Engineer: The target is a bacterial tetratricopeptide repeat protein: EDLSPSINLAHAYNAIGGVYDLLEKDSKSFEYYQKALKQFKIYGNLKAQALAYNNLGLLMQRQGNIKDALDFMLQAQEIFESEQEV

The starting antibody Fv, numbered sequentially along each chain, is: VH: EVKLEESGGGLVQPGGSMKLSCATSGFPFNIFEIDWVRQSPEKGLEWVAEIWIFGPLSATYYAESVKGRFTISRDDSKRRVYLQMNTLRAEDTGIYYCTGDPLLGPYFLYWGQGTLVTVSA VL: DVVMTQTPLSLPVSLGNQASISCRSSQSLVYDEGNSVLHWYLQKPGQSPKLLIYKVSNRESGVPDRFSGSGSGTDFTLKISRVEAEDLGVYFCSQPLHDPPTFGSGTKLEIK

Here is the predicted structure of the unmutated complex.
């Protein structure tokens, strides 16, 4: 049964996104990375959010969307830099 | 500074259509979320729909009560998000707010002033 | 849908006194061991809602420290230690965890 949303579910979504990324199934990869990010945002897990942003950036880069890829990766960098704050 | 401004509300008959607009500005990247939340005396605050914006990519989700009747769309050149409302019913009456956040903050962080939609014969 | 129940629905209070508002959810708002998520909003007369407290106890920027939130699981409380005139309005709790996100029916804080 799919219980209440949990951190484990979020990580599972991210892993599925990664598998679709390796298969170059871009639409499905995006779908699952976005589902993971939505969960991580609710929990406030900044490190996991930054990783999801970076994964989305790599997906965008593979699609040739270089400006958007940079935006995602810069967002990830800002999150990692803010990790040191309470 | 993030700003959200709704427009497009008014009076409409049951079965009619209406398109709401949310002007967005101030997000630092083209990576953010916009939600529509409506408020009525009968049901209070009720989430309606959301769009997640990831550069050229987006994901949309809808409340069951509006699925199939309402559609969110985006126009990046105008920095607007739209809510197309079709087959309107009396229970859709309320003040419609667009809300947003830059994905690092909590849900429903920034709110516009709202636009009134009245569905009445 | 997760039902959010607030009590009281109307709370008359004298200025300077403490106010306490309860919010109960029909399902647990725990997202991992020991951590719950619930937000509080204030809607002042004629205005849209504005975020006050996020993730149970965190004050949004600009929110005075007389506001505090607490609770876990299904039971949550917002306290105002010394009510001021600017605190008047309707307070809503909201859960973002379960789809769809839902709001409480509101508690109207008014001067006695």
């Amino acid at each position: 049964e799919d219980l209440s949303p949990s951190i484990n579910l979020a990580h599972a979504y991210n892993a599925i996104g990664g598998v679709y990324d390796l298969l170059e199934k871009d639409s499905k990869s995006f779908e699952y990375y976005q589902k993971a990010l939505k969960q991580f945002k609710i929990y406030g897990n900044l490190k996991a959010q930054a990783l999801a942003y970076n994964n989305l950036g790599l997906l965008m880069q593979r699609q040739g969307n270089i400006k958007d890829a940079l935006d995602f990766m810069l967002q990830a960098q800002e999150i990692f830099e803010s990790e040191q704050e309470v | 500074e993030v700003k959200l401004e709704e427009s497009g509300g008014g009076l409409v008959q049951p079965g009619g259509s209406m398109k709401l607009s949310c002007a967005t500005s101030g997000f630092p990247f083209n990576i953010f979320e916009i939600d529509w939340v409506r408020q009525s005396p009968e049901k209070g605050l009720e989430w309606v729909a959301e769009i997640w914006i990831f550069g050229p990519l987006s994901a949309t989700y809808y409340a069951e009560s509006v699925k199939g009747r309402f559609t969110i769309s985006r126009d990046d050149s105008k920095r607007r998000v739209y809510l197309q409302m079709n087959t309107l019913r009396a229970e859709d009456t309320g003040i419609y707010y667009c809300t947003g956040d830059p994905l690092l903050g909590p849900y429903f962080l920034y709110w516009g002033q709202g636009t009134l939609v009245t569905v009445s014969a | 849908d997760v039902v959010m129940t607030q009590t009281p629905l109307s709370l008359p209070v004298s200025l300077g006194n403490q106010a306490s508002i309860s919010c109960r959810s029909s399902q647990s708002l725990v997202y991992d061991e020991g951590n719950s998520v619930l937000h509080w909003y204030l809607q002042k007369p004629g205005q849209s809602p504005k975020l006050l407290i996020y993730k149970v106890s965190n004050r949004e920027s600009g929110v005075p420290d007389r506001f505090s939130g607490s609770g876990s699981g299904t039971d949550f409380t917002l306290k105002i230690s010394r009510v001021e005139a600017e605190d008047l309005g309707v307070y809503f709790c909201s859960q973002p965890l379960h789809d769809p996100p839902t709001f409480g029916s509101g508690t109207k804080l008014e001067i006695k």

Analyst: All structures and outcomes here are computed predictions, untested by experiment.

Engineer: What would you expect from heavy Phe29→Met?

Analyst: Expect weaker binding, likely. Heavy Phe29, in CDR-H1, rests against target Asp71 and Gln75. The methionine variant has no reliable pose, but a flexible chain may support this loop less well than a rigid ring. The starting design remains the current lead.

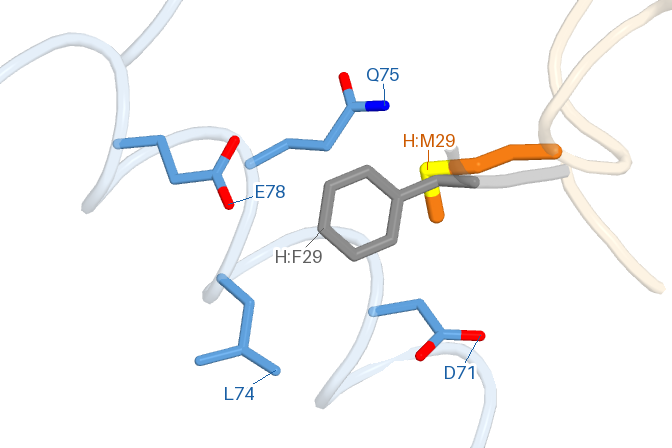
Heavy Phe29→Met near target Asp71 and Gln75, with the old side chain gray, the new one orange and target residues blue. Dashes in these pictures mark polar contacts in a single prediction; the discussion ignores those that don't recur across predictions.

Engineer: Does heavy Tyr107→Arg reduce the hold on the target?

Analyst: Yes, the predicted hold is reduced. This CDR-H3 tyrosine only grazes target Lys38, Lys41 and Ile42. Arginine's placement is uncertain, though a positive charge beside those lysines would plausibly be repelled.

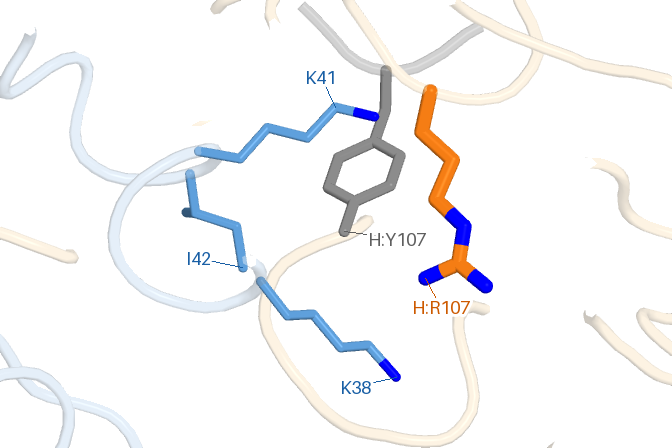
Heavy Tyr107→Arg with target Lys38, Lys41 and Ile42.

Engineer: Is heavy Ala59→His better, worse or a tie?

Analyst: Worse, by prediction. Heavy Ala59 in CDR-H2 sits against target Gln34. The variant cannot be placed with confidence; perhaps a ring is too bulky where a methyl group fits.

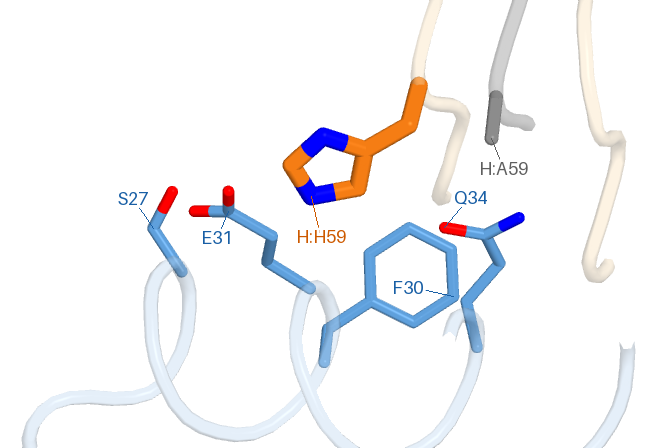
Heavy Ala59→His near target Phe30 and Gln34.

Engineer: If the binder carried heavy Trp52→Ala, would binding get stronger?

Analyst: No, it is predicted to weaken. This CDR-H2 tryptophan lies against target Lys38 and Lys41, whose long hydrocarbon stems suit an aromatic face. Alanine gives no dependable pose and presumably leaves that surface uncovered.

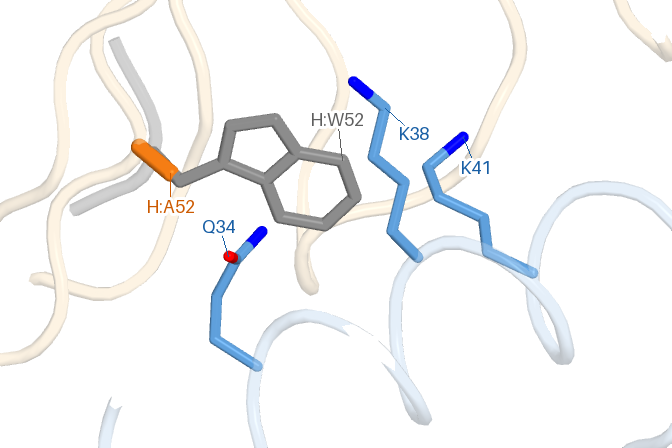
Heavy Trp52→Ala, overlaid on the earlier pose, with target Gln34, Lys38 and Lys41.

Engineer: What should I expect from heavy Phe54→Leu?

Analyst: Expect stronger binding, probably. The CDR-H2 phenylalanine contacts a largely hydrophobic helical patch of target Phe30, Gln34, Leu37, Leu56 and Phe72. Leucine keeps Phe30, Gln34 and Phe72, and elsewhere heavy Glu33 gains a salt bridge to target Lys41. The smaller side chain may let the binder settle differently, since its own contacts don't explain the gain. This becomes the current lead.

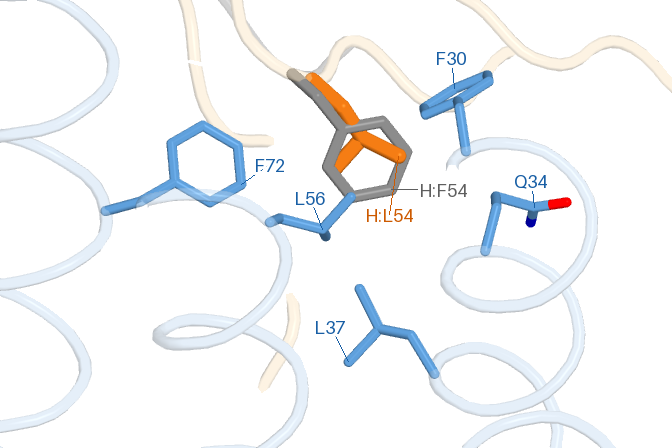
Heavy Phe54→Leu among target Phe30, Gln34, Leu37, Leu56 and Phe72.

Engineer: Does heavy Asn30→Tyr + light Tyr31→Ser loosen the hold?

Analyst: Yes, the predicted hold is greatly reduced. Heavy Asn30 in CDR-H1 hydrogen-bonds to target Asp71. Light Tyr31 in CDR-L1 leans on target Tyr43 and has a backbone hydrogen bond to target Ser4. No trustworthy pose emerges, and the cost could come from losing the small polar partner, the ring or both.

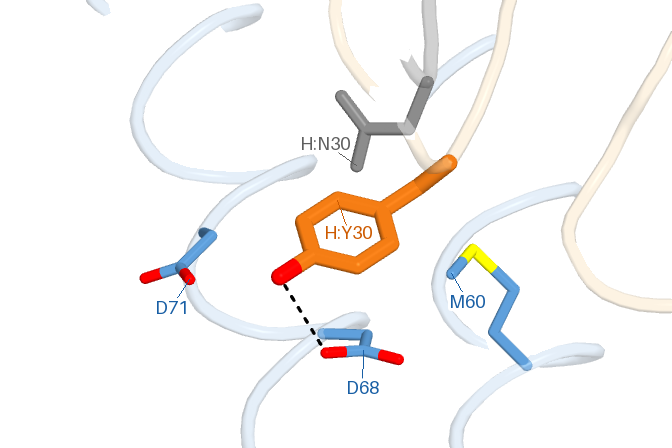
Heavy Asn30→Tyr near target Met60, Asp68 and Asp71.

Engineer: How would you tag heavy Ala59→Asp: better, worse or tie?

Analyst: Far worse, as modelled, with no clear pose. Aspartate would put a charge where alanine meets target Gln34, and shedding water around a carboxylate is costly. Together with the histidine trial, this suggests a preference for something small and nonpolar.

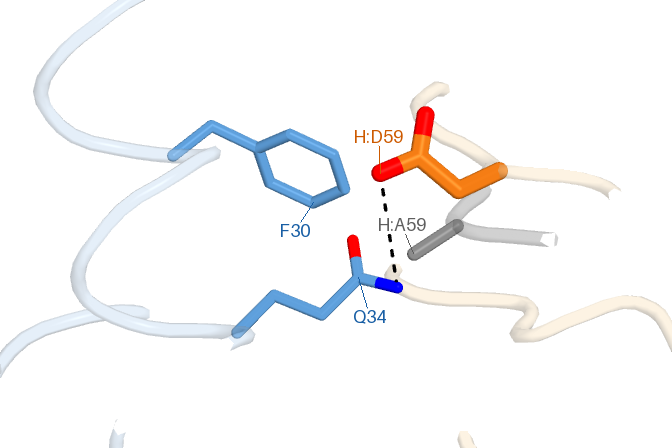
Heavy Ala59→Asp beside target Phe30 and Gln34.

Engineer: With heavy Asp101→Glu + light Tyr31→Lys, would binding strengthen?

Analyst: No, it is predicted to weaken sharply. Heavy Asp101 in CDR-H3 forms a salt bridge with target Lys41, and glutamate keeps the charge but lengthens the reach. Lysine replaces the ring against target Tyr43 with a charged chain. The pose is unresolved, and either mutation could be responsible.

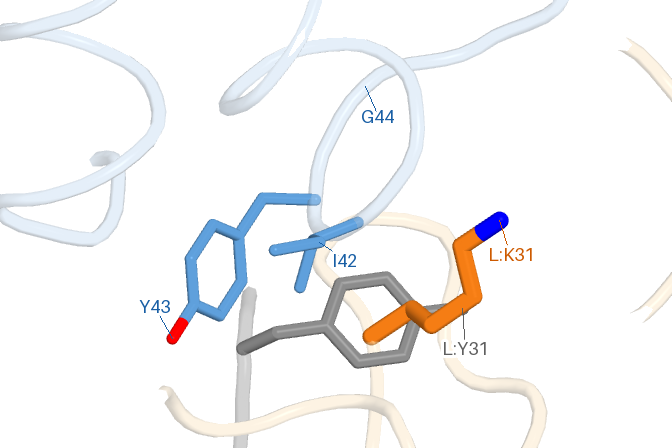
Light Tyr31→Lys near target Ile42, Tyr43 and Gly44.

Engineer: What would you expect of heavy Trp52→Lys?

Analyst: Expect weaker binding, likely. In the current lead, the tryptophan covers target Gln34, Leu37, Lys38 and Lys41. Lysine yields no convincing pose. Like alanine, it lacks the broad ring, which may be the shared problem, and it also brings positive charge toward the target's lysines.

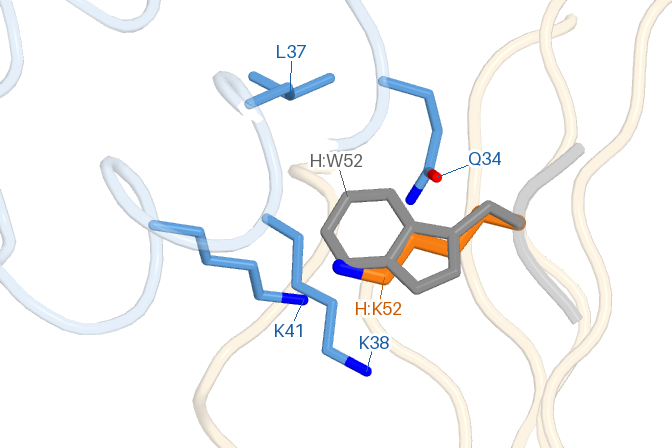
Heavy Trp52→Lys, overlaid on the earlier pose, with target Gln34, Leu37, Lys38 and Lys41.

Engineer: Does heavy Gly55→Asp reduce the binder's grip?

Analyst: Yes, the computed grip is much weaker. This CDR-H2 glycine just brushes target Asp68 and Phe72. With no reliable pose the cause is open, but aspartate might repel Asp68, or the loop may need glycine's backbone freedom.

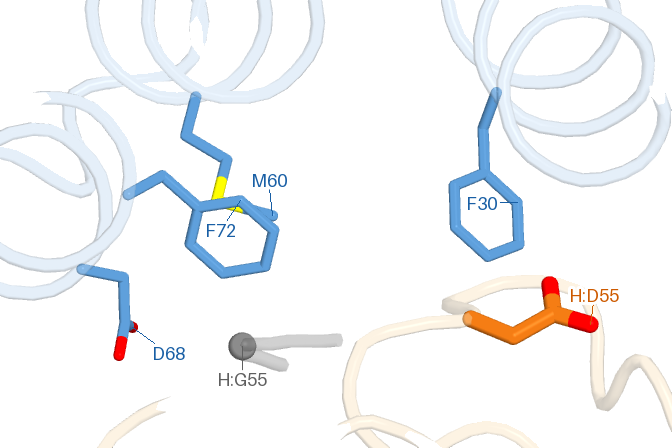
Heavy Gly55→Asp, overlaid on the earlier pose, near target Asp68 and Phe72.

Engineer: Better, worse or tie for light Tyr31→Ile?

Analyst: About a tie, by prediction. Isoleucine still rests on target Tyr43, though the backbone hydrogen bond to target Ser4 disappears. Hydrophobic contact seems sufficient here without a ring. The current lead keeps its tyrosine.

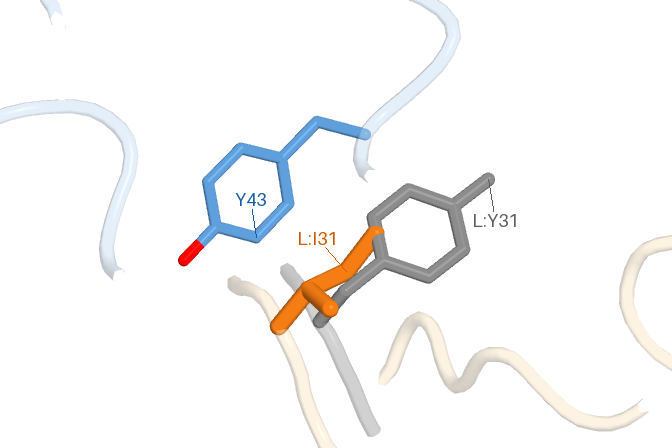
Light Tyr31→Ile with target Tyr43.

Engineer: Would heavy Leu54→Ile + heavy Gly55→Ile make binding stronger?

Analyst: No, predicted binding falls steeply, and the pose becomes uncertain. Heavy Leu54 nestles against target Phe30, Gln34 and Phe72, while heavy Gly55 skims target Asp68 and Phe72. Adjacent side chains that branch near the backbone could strain or crowd the loop, but this trial can't separate their effects.

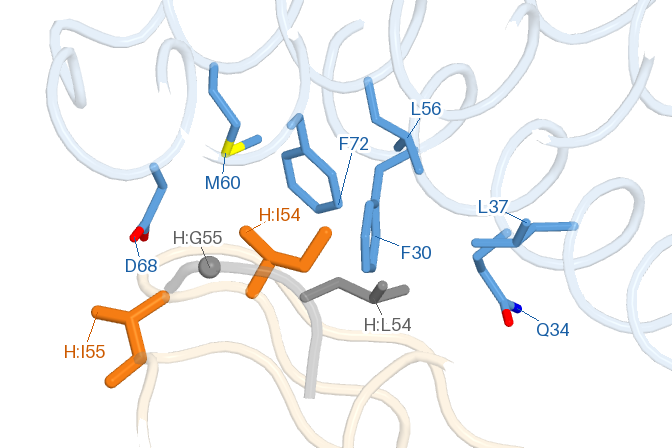
Heavy Leu54→Ile + heavy Gly55→Ile near target Phe30, Gln34, Asp68 and Phe72.

Engineer: What do you expect from heavy Leu104→Phe?

Analyst: Expect stronger binding, probably. The CDR-H3 leucine touches target Leu46, Gln49 and Ile79. Phenylalanine keeps Gln49 but shifts onto target Leu37, Phe40, Lys41 and Tyr53, where aromatic and aliphatic surfaces suit a ring. Heavy Pro102, Leu103 and Gly105 gain backbone hydrogen bonds to target Lys41, while heavy Leu54 loses contact with target Gln34. The ring appears to seat the loop more snugly, and this becomes the current lead.

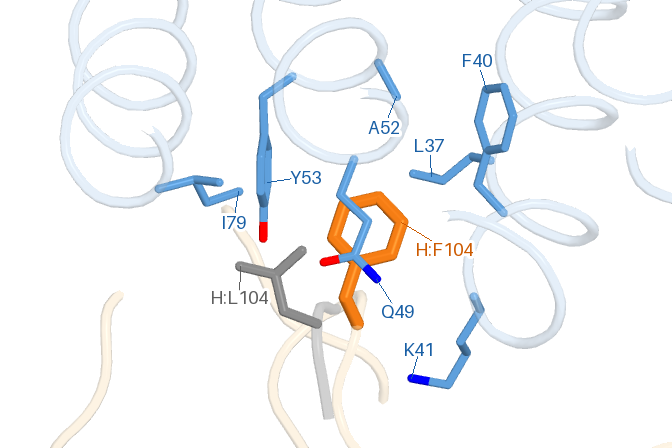
Heavy Leu104→Phe among target Leu37, Phe40, Lys41, Gln49 and Tyr53.

Engineer: Is the hold reduced by heavy Pro56→Asn + heavy Phe104→Ser?

Analyst: Yes, heavily, in the prediction. Heavy Pro56 in CDR-H2 lies against target Met60 and Asp68, and heavy Phe104 occupies the site around target Phe40 and Tyr53. The variant has no credible pose. Asparagine may loosen one loop and serine may leave the aromatic site empty, with their shares unknown.

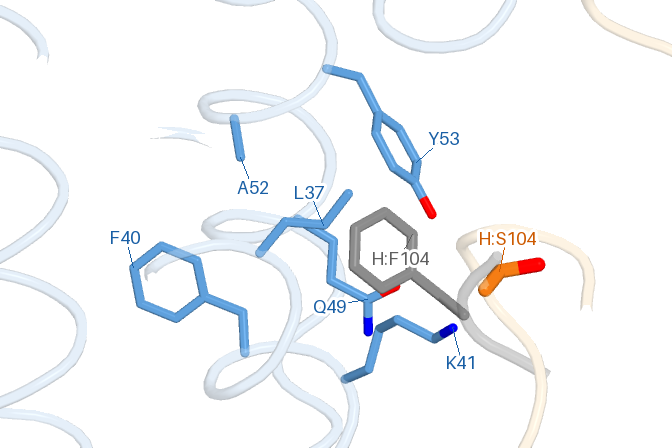
Heavy Phe104→Ser near target Leu37, Phe40, Lys41 and Tyr53.

Engineer: Tag heavy Gly55→Pro + light Asp99→Gly as better, worse or tie.

Analyst: Far worse, as computed, without a settled pose. Heavy Gly55 lightly touches target Met60, Asp68 and Phe72, and light Asp99 in CDR-L3 only just reaches target Lys38. Proline restricts the backbone, while glycine removes a complementary charge, so either could matter. Every replacement of heavy Gly55 so far accompanies a large predicted loss, although only aspartate is tried alone.

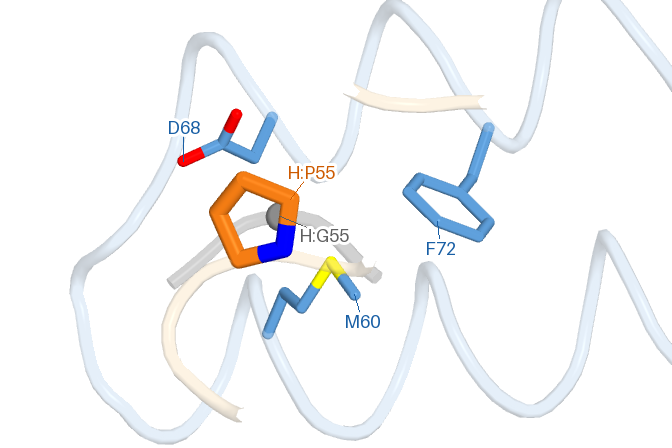
Heavy Gly55→Pro, overlaid on the earlier pose, near target Met60, Asp68 and Phe72.

Engineer: If the binder carried heavy Pro28→Gln + light Leu97→Glu, would binding strengthen?

Analyst: Yes, it is predicted to get stronger. Heavy Pro28 in CDR-H1 has no consistent target contact, whereas glutamine hydrogen-bonds to target Asp71. In CDR-L3, light Glu97 keeps leucine's packing on target Tyr43 and adds a hydrogen bond to it. Heavy Trp52 also picks up target Gln34, and light Tyr31 loses target Ile42. Both new polar groups find partners, so either or both may help. This becomes the current lead.

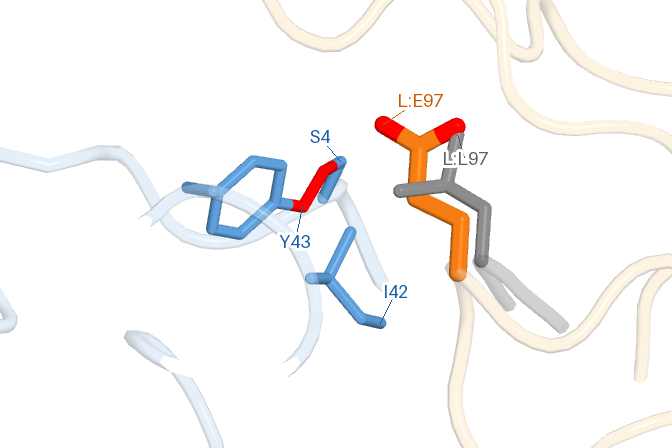
Light Leu97→Glu near target Ser4, Ile42 and Tyr43.

Engineer: Which design is best overall?

Analyst: The one carrying heavy Pro28→Gln + heavy Phe54→Leu + heavy Leu104→Phe + light Leu97→Glu. Its predicted binding is far better than the starting design's, with moderate confidence in the interface.

Its sequence is: VH: EVKLEESGGGLVQPGGSMKLSCATSGFQFNIFEIDWVRQSPEKGLEWVAEIWILGPLSATYYAESVKGRFTISRDDSKRRVYLQMNTLRAEDTGIYYCTGDPLFGPYFLYWGQGTLVTVSA VL: DVVMTQTPLSLPVSLGNQASISCRSSQSLVYDEGNSVLHWYLQKPGQSPKLLIYKVSNRESGVPDRFSGSGSGTDFTLKISRVEAEDLGVYFCSQPEHDPPTFGSGTKLEIK

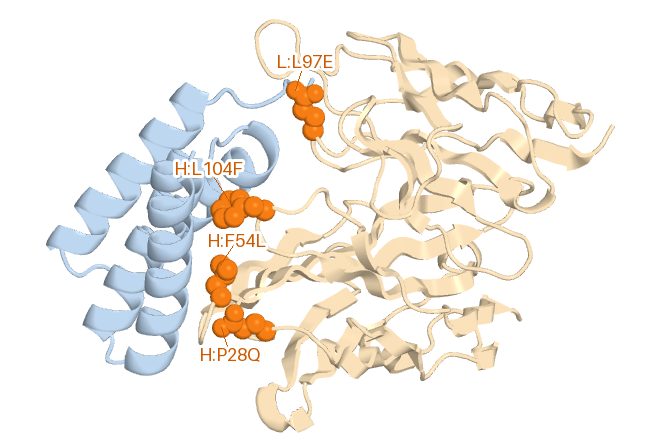
The whole final complex, target pale blue and binder pale orange, with side chains that differ from the start as orange spheres.

Engineer: What does this target want from a binder?

Analyst: The predictions favor shaped hydrophobic contacts: an aromatic ring at heavy 104 against target Phe40 and Tyr53, leucine at heavy 54 against target Phe30 and Phe72, and tryptophan at heavy 52 across target Lys38 and Lys41. Those lysines also take acidic partners, with heavy Glu50 and light Asp99 meeting Lys38, and heavy Asp101 meeting Lys41 alongside the CDR-H3 backbone.

Around these, the best model has amides at heavy 28 and 30 bonding to target Asp71, and glutamate at light 97 bonding to target Tyr43, though none is tested alone. Tyrosine or isoleucine serves at light 31. The predictions favor keeping heavy Phe29, Gly55 and Ala59, and avoiding positive charge near the target's lysines, an acid beside target Asp68, and bulk or charge at heavy 59.